# Exploring edits to a minibinder against a Bola-like protein

The target is a Bola-like protein.

Target sequence: MSARTDAEAEQNQITSGVTPDTLTSSLKEKLEATHVEIMDLSGGCGQMYEAIIVSPQFAKKTTLARHRLVNAALKQEIAAIHAWTPKCHTPEEWEKKKAAS

Starting binder sequence: GPEELVALFEEILSMMTEKDKRKNSDLIEQDALMLRKLKAEKNRKEKRKMQKILRRNLEEYKREFKKARRAERRAEKKNNQ

Predicted complex (target, then binder):
């Protein structure tokens, strides 16, 4: 597999302004995220992202409520890309997940 | 394919009350937009990736709404006793 091209990734970043760095910064700022991992699922084309998001703001919330928080915080960014899927953890859940692996 | 995802999306909407739809309107809008982009995608490899991502999101929502309906039925039984 090759990424579609570096040119395609650059074009998406130029037109949308969405990058892994901008997504991370928004999540840290808006959701007080303590850990963020952004994975480009489009082979480097910058159009499809999965995110691991760790935030104390997810405490005592259902998965659906957590998705609502994330998607509200990133509404414009998500609209500018092709696909988005978050995995939301509290710091406590994240520590347990790391210990179990 | 896309038809299967349309059916899944409609199934989830049928599980939602009007309150659920108002509360989750951003999620509904975002997934509907993703479905439109998926239908318009000409690259088959990219289309398959988008299908997997959308399916993952929708299956998670389906599980959450099924749990909510079970909890509501239990609460209704308790109130009717």
């Amino acid at each position: 597999m090759s990424a579609r091209t570096d040119a395609e990734a650059e074009q998406n970043q130029i037109t949308s302004g969405v990058t892994p760095d901008t997504l991370t910064s928004s999540l840290k700022e808006k959701l007080e995220a303590t850990h963020v991992e952004i994975m480009d699922l489009s082979g480097g084309c910058g159009q499809m992202y999965e995110a691991i998001i760790v935030s104390p703001q997810f405490a005592k919330k259902t998965t659906l409520a957590r998705h609502r928080l994330v998607n509200a915080a990133l509404k414009q960014e998500i609209a500018a890309i092709h696909a988005w899927t978050p995995k939301c953890h509290t710091p406590e859940e994240w520590e347990k997940k790391k210990a179990a692996s | 394919g896309p038809e299967e995802l349309v059916a899944l999306f409609e199934e989830i909407l049928s599980m939602m009350t009007e309150k659920d739809k108002r509360k989750n309107s951003d999620l509904i809008e975002q997934d509907a937009l993703m479905l439109r982009k998926l239908k318009a995608e000409k690259n088959r490899k990219e289309k398959r990736k988008m299908q997997k991502i959308l399916r993952r999101n929708l299956e998670e929502y389906k599980r959450e709404f099924k749990k909510a309906r079970r909890a509501e039925r239990r609460a209704e039984k308790k109130n009717n006793q």

All structures and outcomes here come from computational prediction, and none has been measured in an experiment.

## 1. L33M and I53V

The first variant pairs L33M in the binder's helix 2 with I53V in helix 3, and is predicted to be neutral. L33 rests against target A79, whereas methionine finds no steady partner. The shorter V53 keeps target A83 and T85 but no longer reaches L41 or M48. Binder R56 gains a hydrogen bond to T85, which may offset the lost packing. The starting design is kept.

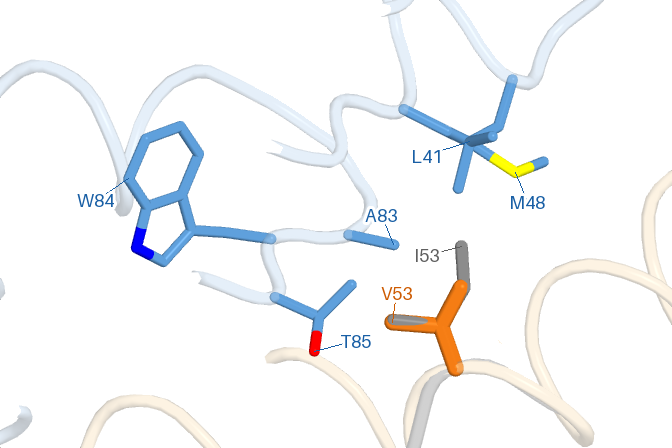
I53V near target L41, M48, A83 and T85, with the old side chain gray, the new one orange and target residues blue. Dashes in these pictures mark polar contacts in a single prediction; some don't hold up in repeat predictions, and the text doesn't count them.

## 2. L27I and Q30Y

With L27I and Q30Y, both in helix 2, predicted affinity is lower. Isoleucine preserves leucine's packing against target L64, H67 and R68 but loses N71. Q30 hydrogen-bonds to both the side chain and backbone of N71; tyrosine stays against target I78 but bonds to the backbone of W84 instead. Losing hold of N71 is a plausible cause, though the cost cannot be assigned to either edit. Neither is retained.

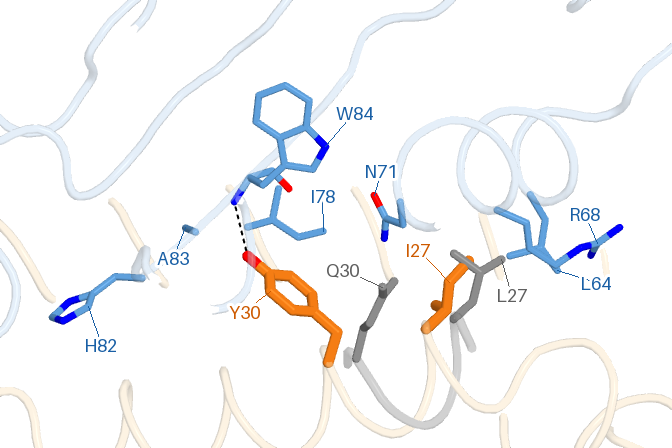
L27I and Q30Y among target L64, R68, N71, I78 and W84.

## 3. N24V and R56F

N24V in helix 2 comes with R56F in helix 3, and computed binding goes down. Valine cannot reproduce the hydrogen bond from N24 to target R68, and only grazes that residue. Phenylalanine lies against target K87, removing the close approach of like charges there, but gives up the salt bridge from R56 to target E50. Either lost polar interaction could matter, and both edits are dropped.

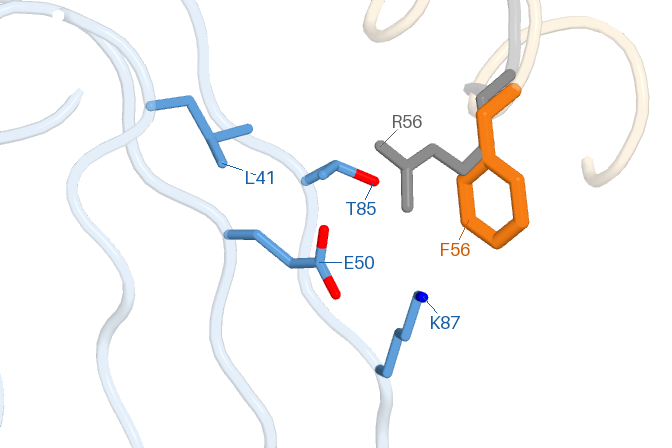
R56F beside target L41, E50, T85 and K87.

## 4. D26I

D26I changes helix 2, and predicted affinity increases greatly. The aspartate forms a salt bridge with target K75, while isoleucine nestles against N71 and A72 on the same target helix. An exposed salt bridge often contributes little because water competes for both charges, so covering this surface with a hydrophobic side chain may be worth more. This variant becomes the best design so far.

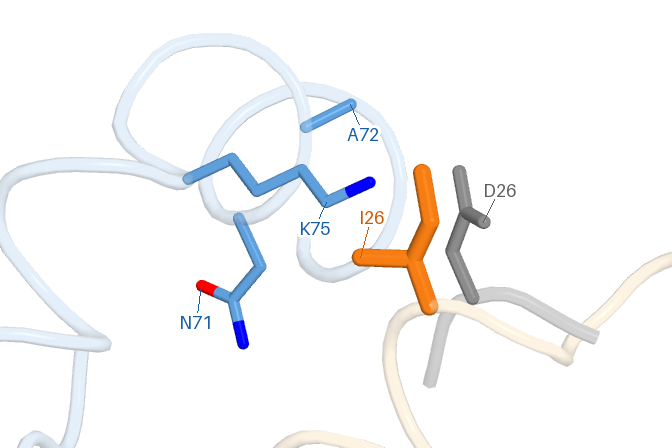
D26I next to target N71, A72 and K75.

## 5. L27H and K42E

Adding L27H in helix 2 and K42E in a binder loop is predicted to be deleterious. Histidine makes a hydrogen bond to target N71 but sacrifices leucine's packing across L64, H67, R68 and N71. Binder position 42 has no steady target contact before or after, which makes L27H the likelier cause without proving it. Binder E29 gains a salt bridge with target K75, apparently too little to compensate. The pair is discarded.

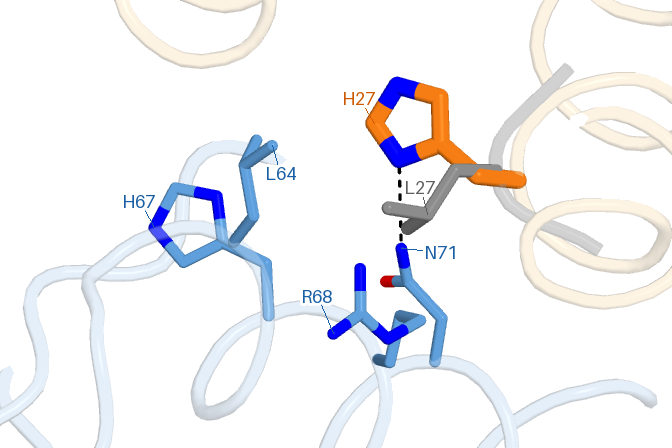
L27H facing target L64, H67, R68 and N71.

## 6. K37L and K49R

K37L in helix 2 and K49R in helix 3 are together strongly disfavored by the calculation. K37 hydrogen-bonds to the backbone of target A79 and I81 and leans on H82; leucine loses all of this and meets target M48 instead. At binder position 49, arginine exchanges lysine's hydrogen bond to the target L41 backbone and its M48 contact for packing on L41 and a salt bridge with E50, close to the positive K87. The binder also shifts on the target, making individual effects hard to separate. Both lysines stay.

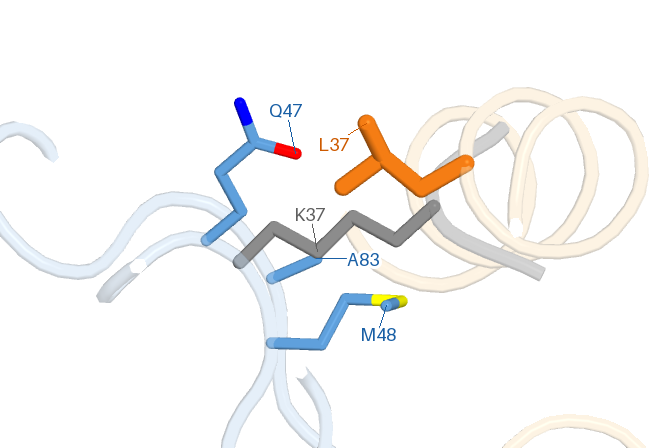
K37L near target Q47, M48 and A83, with the old binder overlaid on the new pose.

## 7. K37S and R56N

When K37S is combined with R56N, predicted affinity is much lower. Serine still touches target H82 but lacks lysine's bonds to the A79 and I81 backbone. Asparagine at binder position 56 loses the salt bridge to target E50 and finds no lasting replacement. Both helices thus give up polar attachments, which may explain why the binder settles in a different position. Neither edit goes forward.

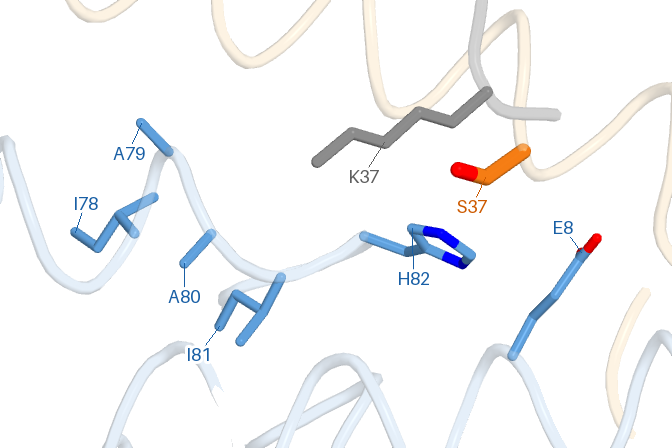
K37S with target A79, I81 and H82 nearby.

## 8. K37S

With K37S alone, computed binding goes down sharply. Serine only brushes target H82, and the backbone hydrogen bonds to A79 and I81 disappear. These residues lie where a target helix ends in a loop, a setting that typically leaves carbonyl oxygens exposed. Lysine probably suits it by combining reach with a positively charged hydrogen-bond donor, which neither serine nor leucine can do. K37 remains.

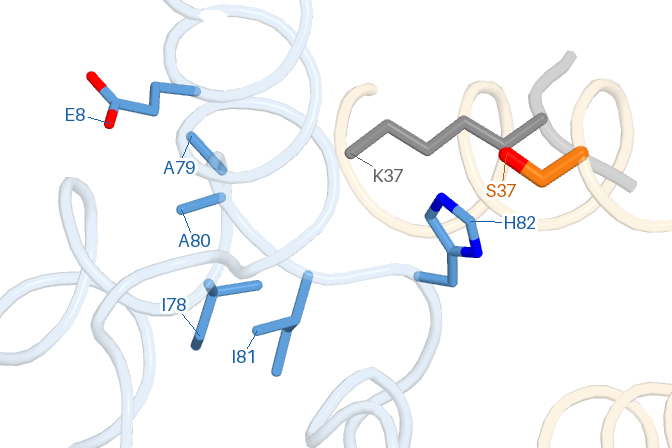
K37S beside the target stretch from I78 to H82.

## 9. E46R

E46R, in helix 3, leaves predicted affinity about the same. Glutamate and arginine both lie against target M48, suggesting that this contact depends more on the side chain's carbon atoms than on its terminal charge. The best design so far still carries only D26I.

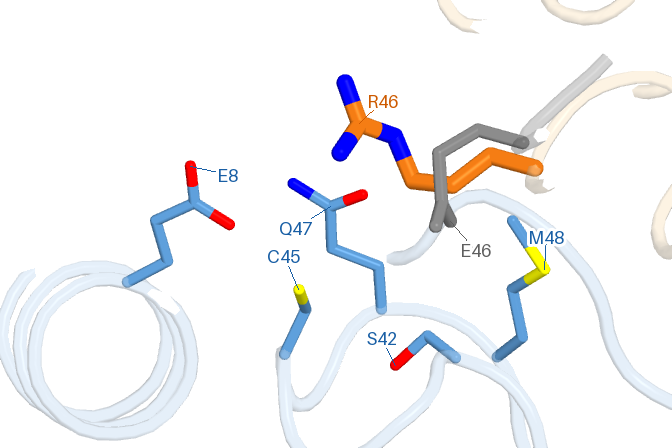
E46R near target S42, Q47 and M48.

## 10. N24S and A40T

N24S and A40T, both in helix 2, are jointly predicted to be beneficial. Serine preserves the hydrogen bond to target R68 while shedding asparagine's contact with L64. Neither alanine nor threonine at binder position 40 steadily touches the target.

Along the same helix, binder I26, L33 and M34 gain packing against target K75, A79 and I78, respectively. Other contacts fade, including binder L27 with target L64 and binder I53 with target T85. Helix 2 may be seating more favorably, though this variant cannot say which edit is responsible. Both join D26I in the best design so far.

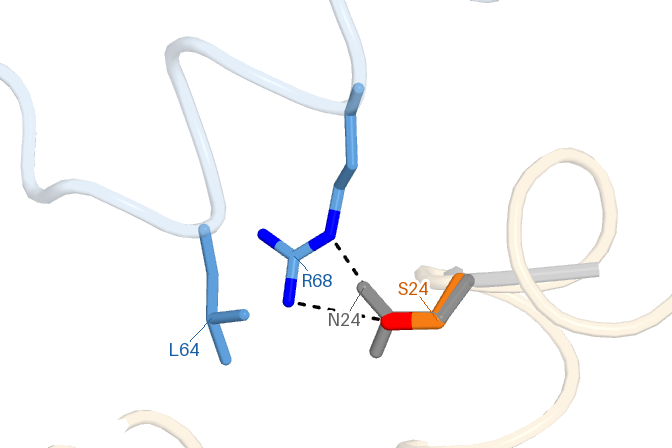
N24S alongside target L64 and R68.

## 11. S24N

S24N restores asparagine while leaving T40 in place, and predicted affinity decreases steeply. Both side chains hydrogen-bond to target R68, so the mere presence of that bond does not explain the difference. Farther along, binder I26 loses target K75, and binder M34 loses target I78 and H82. The smaller serine may let the helix fit better while still bonding to R68, something valine does not do. This isolated edit shows that S24 matters to the prediction in this background, and it is kept.

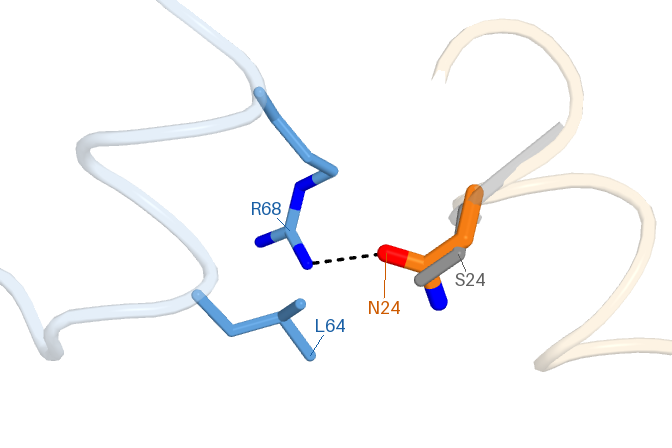
S24N alongside target L64 and R68.

## 12. S24N and M34F

Pairing S24N with M34F in helix 2 is predicted to be strongly deleterious. Binder position 24 again keeps its bond to target R68. M34 spreads across target I78, I81, H82 and A83, whereas phenylalanine here reaches only A83. Because S24N is already very costly alone, the share due to M34F is unclear. The variant is set aside.

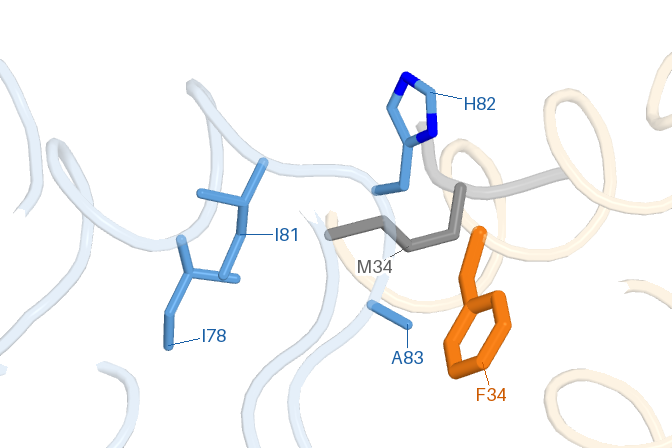
M34F facing target I78, I81, H82 and A83.

## 13. M34F and E46R

For M34F with E46R, predicted affinity is lower. The ring contacts target I78, H82, A83 and W84 but misses I81, which methionine reaches. Binder R46 keeps the contact with target M48 and adds a salt bridge to target E8. Since E46R is neutral on an earlier background, suspicion falls on M34F, although the pair does not isolate it. Neither edit is adopted.

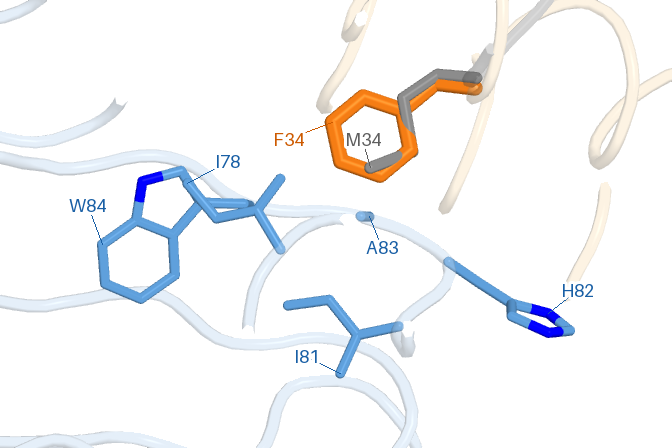
M34F among target I78, I81, H82, A83 and W84.

## 14. Q30E

Q30E replaces an amide in helix 2 with a carboxylate of similar size, and the calculation strongly disfavors it. The binder cannot be placed on the target with confidence, so there are no reliable new contacts to interpret. Glutamine bonds to the backbone and side chain of target N71 and packs against I78. Charged glutamate cannot donate a side-chain hydrogen bond and is costly to bury, either of which could explain the result. Q30 stays.

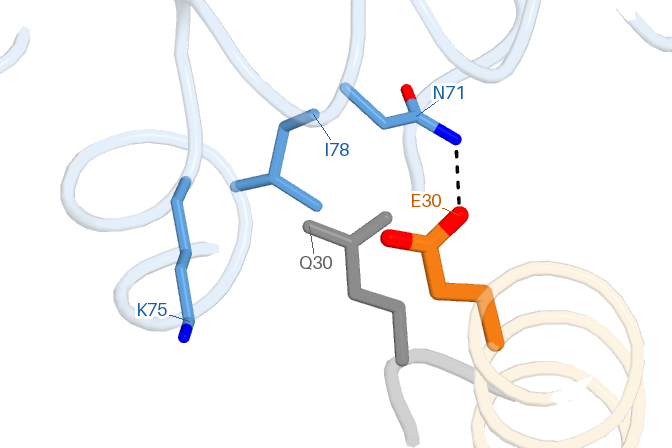
Q30E with target N71, K75 and I78.

## 15. T40A and E46R

T40A is combined with E46R, and computed binding goes down. Local contacts do not explain this: binder position 40 still has no steady partner, and position 46 still meets target M48. Elsewhere, binder L33 loses target A79, and binder M34 loses target I78 and H82. Given the earlier neutrality of E46R, T40 may support this packing indirectly, but it is not tested alone. The best design so far is unchanged.

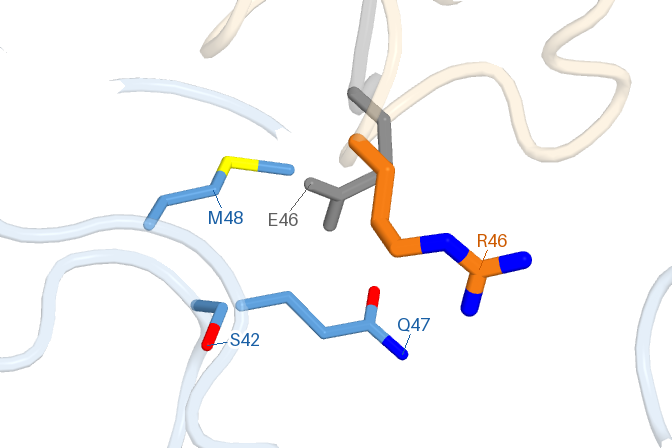
E46R beside target S42, Q47 and M48.

## 16. M34F

With M34F by itself, predicted affinity decreases. Phenylalanine again keeps target I78, H82 and A83 while trading I81 for W84. Flexible methionine probably follows this uneven surface better than a rigid ring does, a reading consistent with the paired variants containing M34F. M34 is retained.

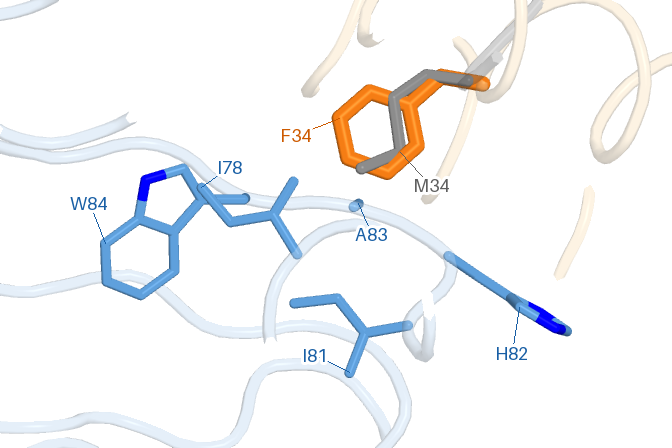
M34F near target I78, I81, H82, A83 and W84, with the old binder overlaid on the new pose.

## The resulting design

The best design overall is variant 10, carrying N24S, D26I and A40T. Its predicted affinity is much higher than that of the starting design, and its interface is modelled with confidence.

Final binder sequence: GPEELVALFEEILSMMTEKDKRKSSILIEQDALMLRKLKTEKNRKEKRKMQKILRRNLEEYKREFKKARRAERRAEKKNNQ

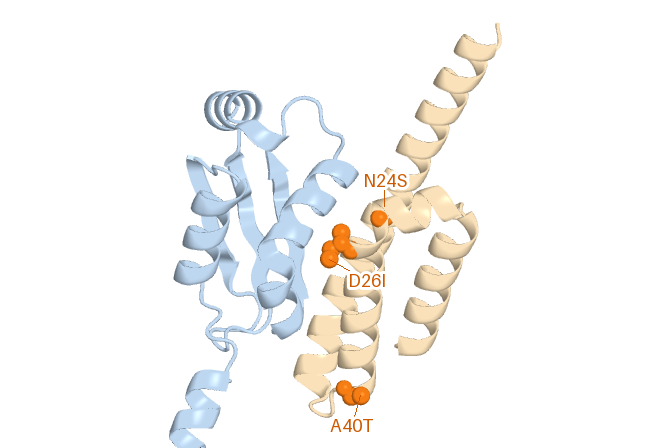
The whole final complex, with the target pale blue, the binder pale orange and side chains that differ from the start as orange spheres.

## What this target wants from a binder

The predictions favor a helix 2 that mixes hydrophobic packing with well-placed hydrogen bonds. Against the target helix bearing R68, N71 and K75, they prefer a small polar serine at binder position 24, hydrophobic isoleucine at 26 and a neutral glutamine amide at 30. Where that target helix ends, they favor flexible methionine at binder position 34 and a long, positive lysine at 37 that reaches the backbone of target A79 and I81.

Evidence from paired edits is less direct, but supports keeping binder L27 for packing, R56 for its salt bridge to target E50, and T40. Helix 3 appears more tolerant around target M48: binder position 46 accepts either charge, and I53V is neutral when combined with L33M.

The calculations argue against shortening K37, making position 30 or 26 acidic, placing phenylalanine at 34, or returning to asparagine at 24. They also caution against choosing an edit just for a new salt bridge or hydrogen bond, since several variants gain one while predicted affinity falls.